The binder covers a surface of the target, a phosphotyrosine protein phosphatase I domain-containing protein, made of several loops and a neighbouring helix. Exposed hydrophobic side chains lie there beside charged groups and accessible backbone.

Target: MIKGTRNQLGNVSNRFQTNTKRILAVCSAGLLRSPTTANVLHKEFGFNTRACGSCKEFALIPISEALILWADEIVFVNHDNWFDLDEEEQNLIRDSEITVRILDIPDEHCWGEPDLEKEILSQWKSNKAATNL

Starting binder: NPMEEFIKILIERFKNFQGMSDSEFEKQLKEVLKISGGSLEEFKDKLLEQLEQNPELLEFFKRFIIQ

Backbone model:
């Protein structure tokens, strides 16, 4: 694995690095909900997925302009994660042609648990792209 | 070492599918960094070292540690 090549790390797990849809999943710390979201969407649909956190102070991989611009779609696991973004990030998302989905996944610790994966997938499938952010 | 002890607890919880909520993780990490005087980057490095001993966990977590 080539260390320090950040834009390739999400693609290492997707051996078919084609023009597949790029989805950025966002939770607070980037520990449970967004990695689970990225993993389940990758497993179920073959999307090119990445995970990050909206809490810049403590997120393991904080959201950034580079990650935003990489994405075709951004999935916030909770509306609080959208409101964590600063105005520049929110405006960048609003002004870009990025699809946004906001789920309602509670902050519980259910790492890799099938119920969490099922709930994420159910909400993602039924969720419509957010407007008037 | 407070960082090493926290990481050990975290690894054991993940092995047992007992996770930790984002808010609880952030609260505990903030305290650990304050007590140890360490940085988030130092925490990530130590976490990666311990995950190397747990290959299944490493494959899942590397997407958000070194991404």
């Amino acid at each position: 694995m080539i260390k320090g090549t950040r834009n390739q790390l999400g693609n290492v797990s997707n051996r078919f690095q084609t023009n597949t849809k790029r989805i950025l999943a966002v939770c607070s710390a980037g520990l449970l909900r967004s990695p689970t979201t990225a993993n389940v969407l990758h497993k179920e649909f073959g999307f090119n997925t990445r995970a990050c956190g909206s809490c810049k102070e403590f997120a393991l991989i904080p959201i950034s302009e580079a990650l935003i611009l990489w994405a075709d779609e951004i999935v916030f696991v909770n509306h609080d994660n959208w409101f964590d973004l600063d105005e520049e990030e929110q405006n960048l998302i609003r002004d870009s042609e990025i699809t946004v989905r906001i789920l309602d996944i509670p902050d519980e610790h259910c790492w890799g648990e099938p119920d969490l994966e099922k709930e994420i997938l159910s909400q993602w499938k039924s969720n419509k792209a957010a407007t008037n952010l | 070492n407070p960082m090493e002890e926290f990481i050990k607890i975290l690894i054991e919880r993940f092995k047992n599918f007992q996770g930790m909520s984002d808010s609880e993780f952030e609260k505990q990490l903030k305290e650990v960094l304050k007590i140890s005087g360490g940085s988030l980057e130092e925490f990530k490095d130590k976490l990666l070292e311990q995950l190397e001993q747990n290959p299944e966990l490493l494959e899942f977590f590397k997407r958000f540690i070194i991404q």

Every structure here, and every gain, loss or tie, is computed rather than measured. Each step makes substitutions in the running best, initially the starting binder, and is compared with it. Residues belong to the binder unless marked as the target's.

Problem: In the computational model, does D22->A + K30->I tighten or loosen the complex?

Solution: It loosens the modelled complex, and the starting binder stays. In helix 2, D22 forms a salt bridge with target R33 and hydrogen-bonds to the backbone of target S28 and A29, while K30 rests against target F58. The variant cannot be placed reliably, but alanine's inability to make those polar bonds is a plausible cause.

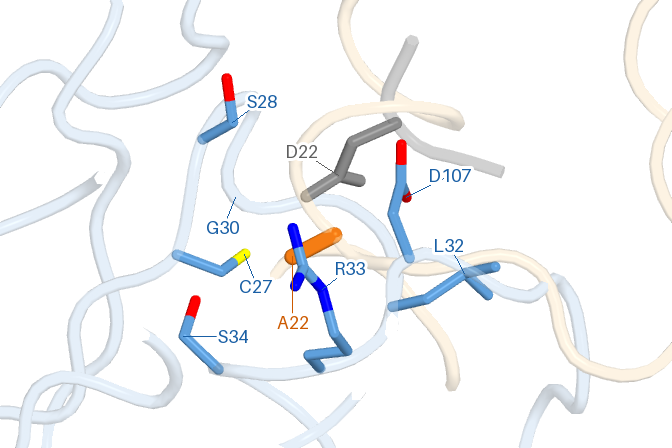
D22->A overlaid on the earlier pose near target S28, R33 and D107, with the old side chain gray, the new orange and target residues blue. Dashes in these pictures mark polar contacts in a single prediction; the text follows the consensus of the predictions, so the two can differ.

Problem: Does M20->I + E26->I lose or gain predicted affinity?

Solution: It gains a great deal and becomes the running best. Loop position 20 only grazes the target either way. In helix 2, I26 gives up glutamate's hydrogen bond to target S28, keeps contact with target C55 and F58, and adds target A29. This largely nonpolar patch probably prefers an uncharged side chain, though neither substitution is tested alone.

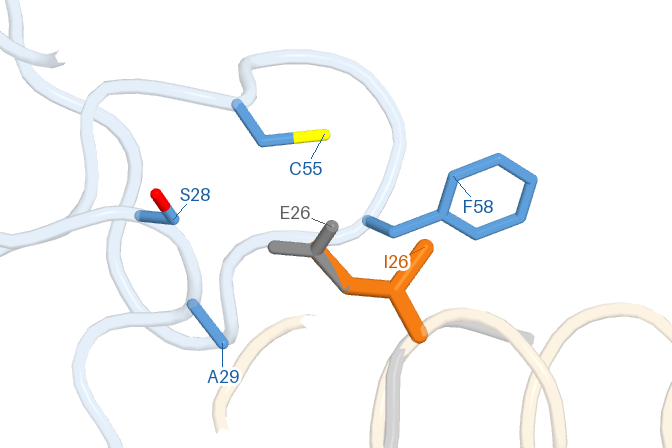
E26->I beside target S28, A29, C55 and F58.

Problem: Does F14->W + F25->L favour or disfavour predicted binding?

Solution: It strongly disfavours it, and the running best stands. In helix 1, F14 lies against target L31 and L32, whereas tryptophan merely brushes L31. In helix 2, F25 spans target A29, L31 and L60, but leucine reaches only L31. The binder repositions, perhaps because its hydrophobic fit around target L31 has deteriorated.

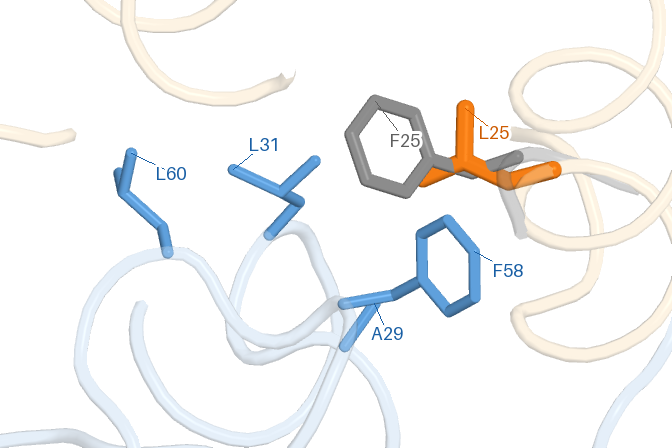
F25->L among target A29, L31, F58 and L60.

Problem: With S21->A + F25->Y + K44->R + F64->M, is modelled binding tightened or loosened?

Solution: Greatly loosened, by the look of it, so nothing is kept. Beforehand, S21 touches target D107, F25 covers its hydrophobic patch, K44 in helix 3 hydrogen-bonds to the backbone of target L60, and F64 in helix 4 meets target P35, A38 and N39. No dependable arrangement emerges to show which change matters.

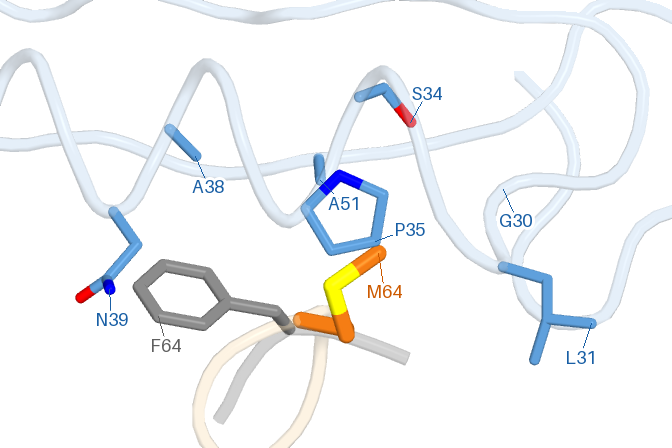
F64->M overlaid on the earlier pose near target P35, A38 and N39.

Problem: Does I20->V + S21->I + K44->F + I66->M tighten or loosen the modelled complex?

Solution: It loosens it sharply and is discarded. I20 and I66, both in loops, have only marginal contacts to lose, while S21 adjoins target D107. The variant's placement is uncertain, but phenylalanine cannot donate K44's hydrogen bond, which may contribute.

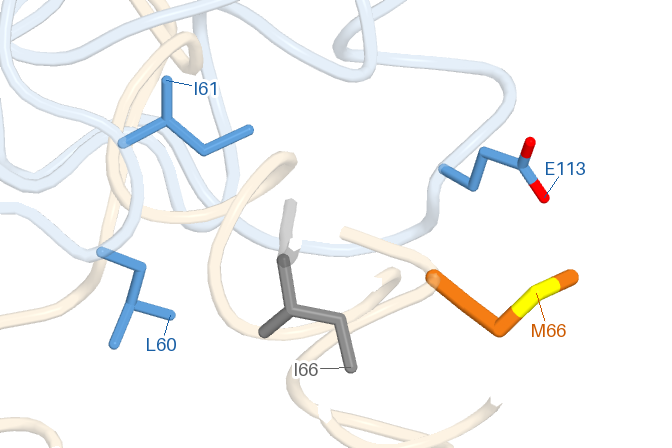
I66->M overlaid on the earlier pose near target L60 and I61.

Problem: Is predicted affinity lost or gained with F25->L + L33->V + L40->Y + F60->L?

Solution: Much is lost, leaving the running best unchanged. L25 again retains only target L31, V33 loses a faint contact with target F58, and L60 in helix 4 skims target P35 and N39, where phenylalanine sits firmly. Y40 adds target E57 as the binder shifts, apparently too little to offset the smaller side chains.

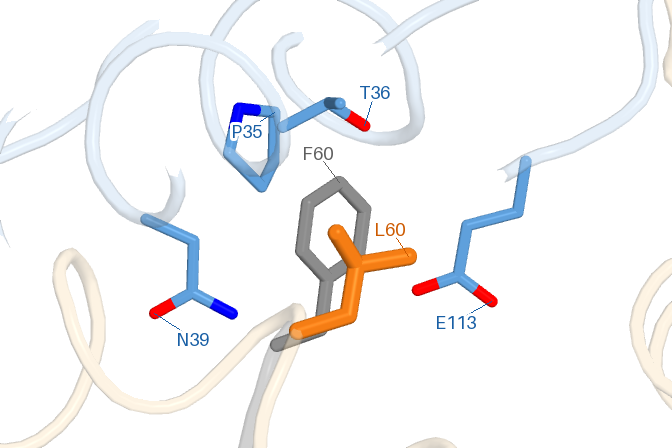
F60->L near target P35, T36 and N39, with the old binder overlaid on the new pose.

Problem: Does the model favour or disfavour binding with F17->G + G19->P + D22->E + I65->V?

Solution: It favours it, and this becomes the running best. The longer E22 keeps the salt bridge to target R33 and now hydrogen-bonds to the backbone of target A29, G30 and R33. Backbone NH groups suit a carboxylate, so the extra reach plausibly helps, though credit cannot be separated. In the preceding loop, P19 settles against target E108 and C110, I20 gains a backbone hydrogen bond with target H109, and G17 remains peripheral. V65 preserves isoleucine's contacts.

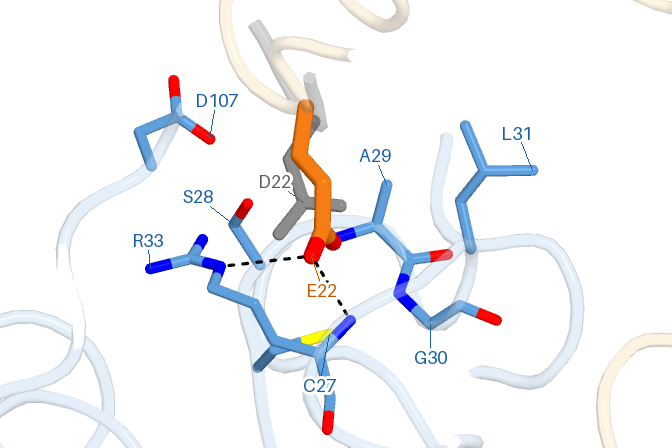
D22->E beside target A29, G30, R33 and D107.

Problem: With F14->Y + I20->R + I26->L + L40->I, is predicted binding tightened or loosened?

Solution: Loosened considerably, so the variant is dropped. Y14 adds hydrogen bonds to target L31 and W111, R20 trades contact with target L32 for a salt bridge to target E113, and positions 26 and 40 change little. E22 loses its bond to target G30 but gains one to target S28. These contacts do not readily explain the decline.

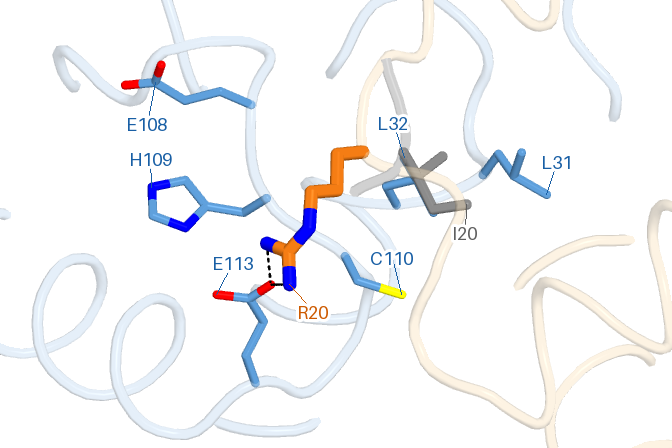
I20->R near target L32, H109 and E113.

Problem: In the model, does L57->I + F64->Y tighten or loosen the complex?

Solution: Neither; predicted binding is about the same, and the running best is retained. In helix 4, I57 touches target W111 as leucine does. Y64 keeps the ring's contacts with target P35, A38 and N39, loses target G10, and adds hydrogen bonds to target N7 and N39. These may only repay the cost of displacing water.

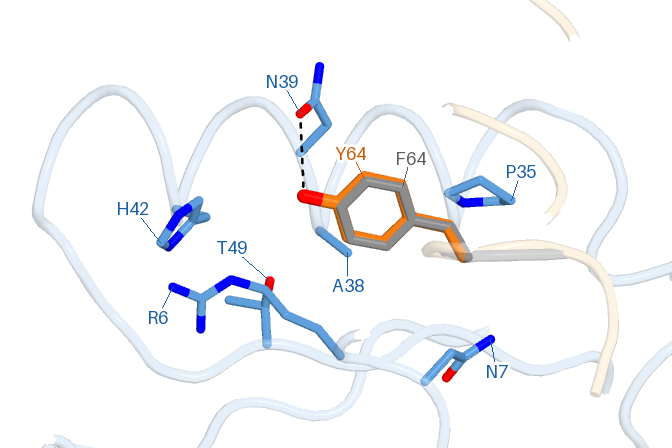
F64->Y near target N7, P35, A38 and N39.

Problem: Does the E22->Q + L57->E variant lose or gain predicted affinity?

Solution: It loses heavily and is set aside, with no trustworthy model of the complex. Glutamine resembles E22 in size but lacks the charge that pairs with target R33. Glutamate at 57 puts a charge where leucine meets target W111. Either could be costly.

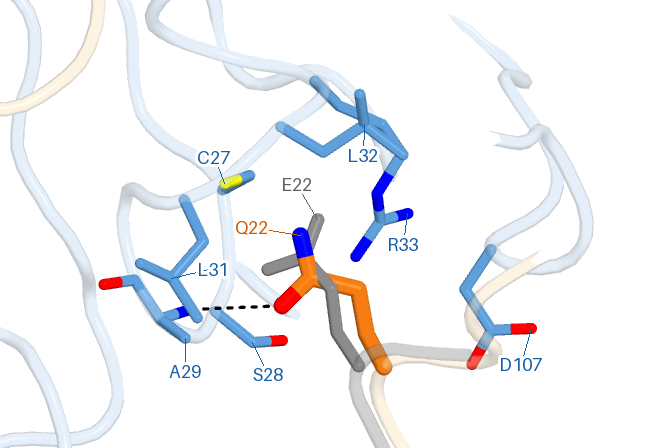
E22->Q near target A29, R33 and D107.

Problem: Does Q18->E + F25->A + L33->I + F64->Y favour or disfavour modelled binding?

Solution: It disfavours it markedly and is not adopted. A25 has no lasting contact with the target, I33 loosens its hold on target F58, and E18 stays peripheral. Y64 again hydrogen-bonds to target N39. Since that tyrosine is tolerated in the previous tyrosine-64 variant, removing the F25 ring is the likelier cause.

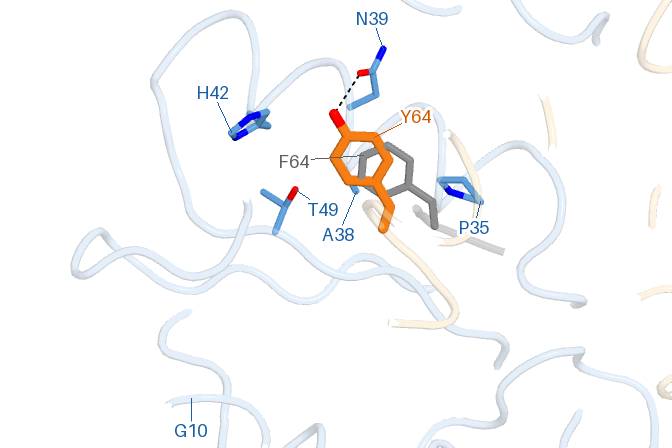
F64->Y near target A38, N39 and H42.

Problem: With L10->F + L29->M + K30->E + K62->S, does the computed complex become tighter or looser?

Solution: Much looser, so the running best holds. M29 and E30 still touch target F58, and positions 10 and 62 lose only glancing contacts. However, the binder moves, parting F14 from target L31 and breaking the bonds from I20 to target H109 and E22 to target G30. The damage may be indirect.

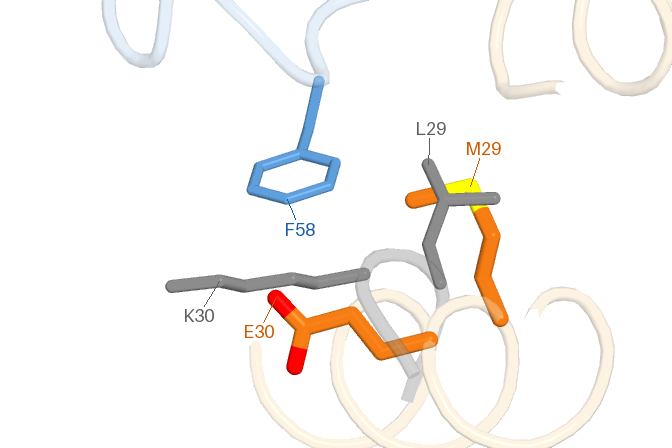
L29->M + K30->E beside target F58.

Problem: Does E22->F + F25->I tighten or loosen the predicted complex?

Solution: It loosens it severely and is rejected. The model finds no convincing placement. Phenylalanine can neither pair with target R33 nor accept E22's hydrogen bonds, and isoleucine probably covers less of target A29, L31 and L60 than F25 does.

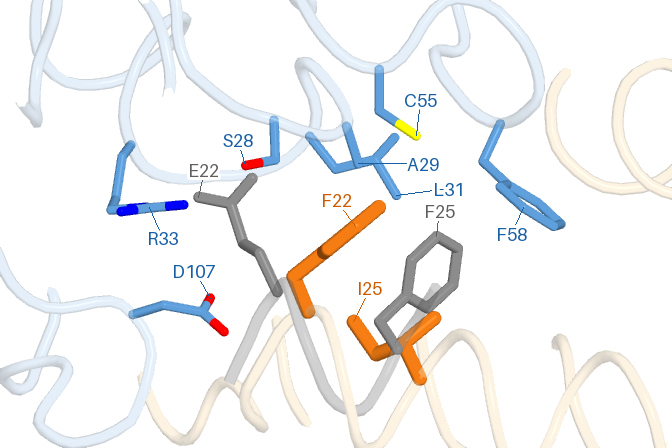
E22->F + F25->I near target A29, L31, R33 and D107.

Problem: Is computed affinity lost or gained with F25->R + F43->K?

Solution: A large amount is lost, and neither substitution is kept. F25 and helix 3's F43 both lean on target L60. The new arrangement is unresolved, but burying positive charges against leucine side chains is likely to be expensive.

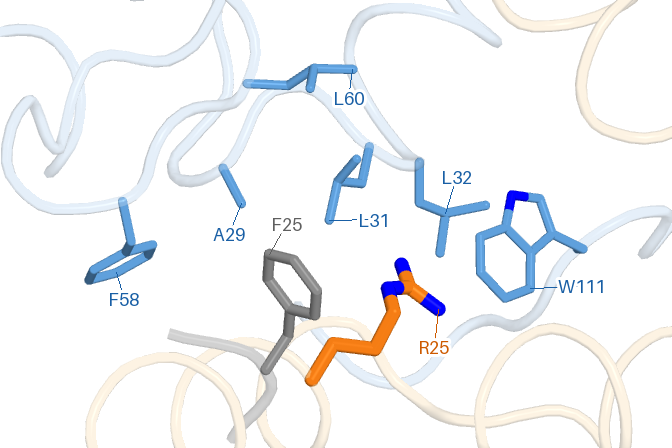
F25->R near target A29, L31 and L60.

Problem: Does G17->Y + K44->I favour or disfavour binding in the model?

Solution: It strongly disfavours it, and the running best continues. Y17 reaches target W111, and I44 touches target R6 and L60 but cannot supply lysine's hydrogen bond. F43 also leaves target L60, E56 leaves target W111, and E22 loses target G30. The new contacts seemingly fail to compensate.

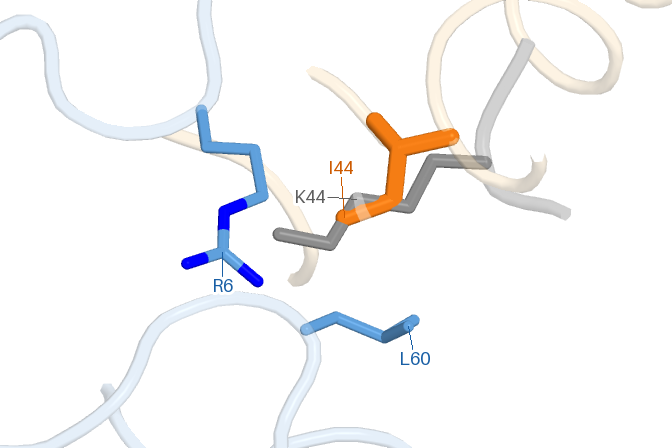
K44->I beside target R6 and L60.

Problem: With K44->E + I66->L, is predicted binding tightened or loosened?

Solution: Loosened a great deal, so this variant is left behind, its position on the target undetermined. I66 only brushes target N7 and I61, so suspicion falls on position 44, where glutamate cannot donate lysine's hydrogen bond to the backbone of target L60.

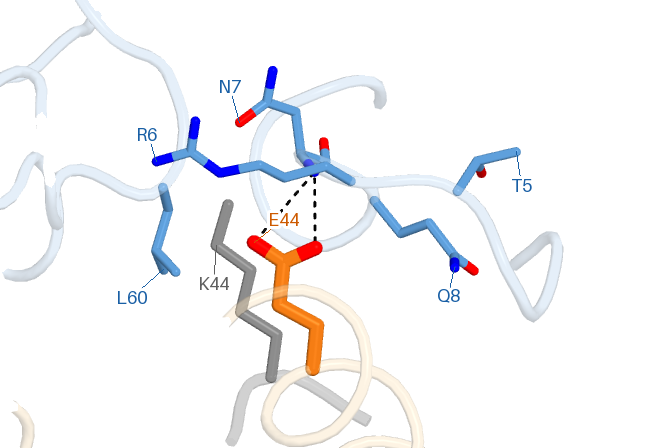
K44->E near target R6 and L60.

Problem: Does I20->Y + E56->F + L57->Y + I66->S tighten or loosen the computed complex?

Solution: It loosens it substantially and is not carried forward. I20 nestles against target L32, E56 and L57 against target W111, and I66 lies at the margin. The larger rings might crowd the interface, but without a reliable structure this remains a guess.

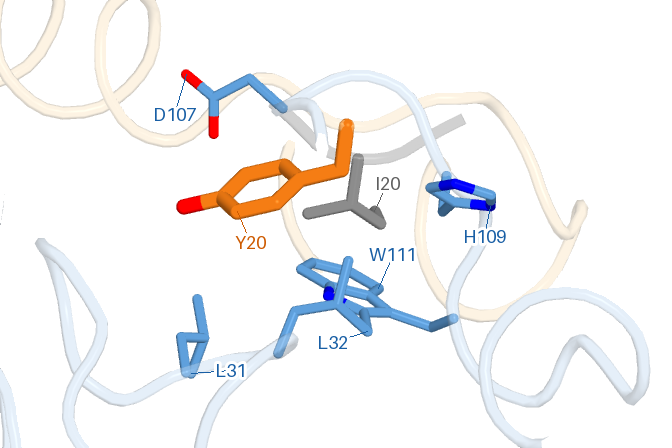
I20->Y near target L32, H109 and W111.

Problem: Does E22->Y + F25->M + F61->V + K62->V lose or gain predicted affinity?

Solution: It loses a great deal, and the running best stays. The model cannot settle on a placement. The substitutions remove the charge facing target R33 and both the F25 and F61 rings on target L31, probably hurting more than any change to K62's slight contacts.

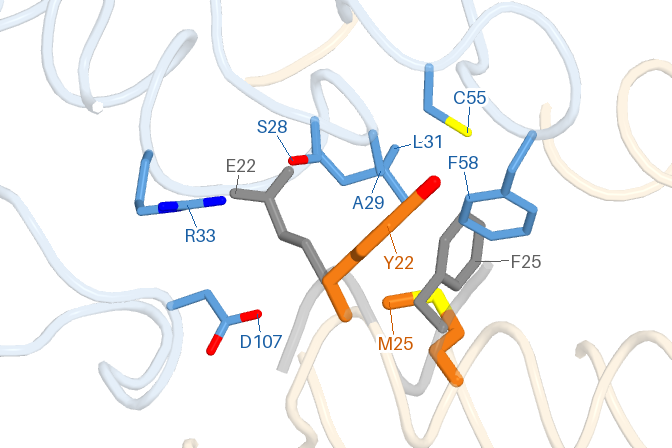
E22->Y + F25->M near target A29, L31, R33 and D107.

The best design overall carries F17->G + G19->P + M20->I + D22->E + E26->I + I65->V. It is predicted to bind far better than the starting binder, with a confidently modelled interface.

Final binder: NPMEEFIKILIERFKNGQPISESEFIKQLKEVLKISGGSLEEFKDKLLEQLEQNPELLEFFKRFVIQ

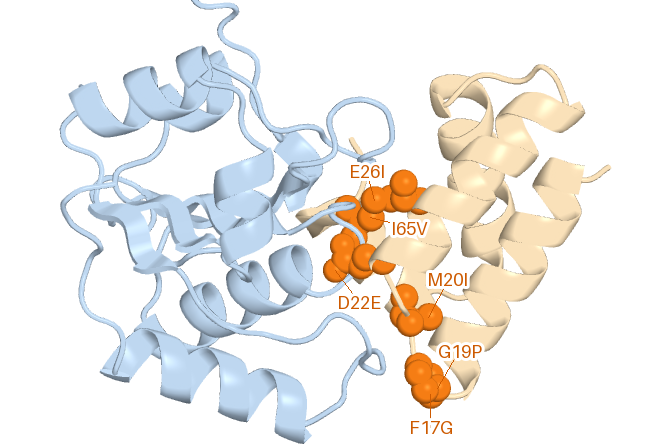
The whole final complex, with the target pale blue, the binder pale orange and side chains that differ from the start as orange spheres.

The predictions favour an acidic side chain at 22, with glutamate reaching target R33 and the nearby backbone. Around it they favour hydrophobic cover: F14, F25 and F61 on target L31, F25 and F43 on target L60, and I26 between target A29, C55 and F58. K44 supplies a hydrogen bond to the backbone of target L60, the loop carrying P19 and I20 follows target E108 to C110, and aromatic rings at 60 and 64 cover the target helix around P35, with tyrosine tolerated at 64.

Because substitutions are always combined, individual preferences remain inferences. Still, the predictions argue against removing the charge at 22, replacing F25 or K44 even with similar residues, or counting on extra polar contacts alone to strengthen binding.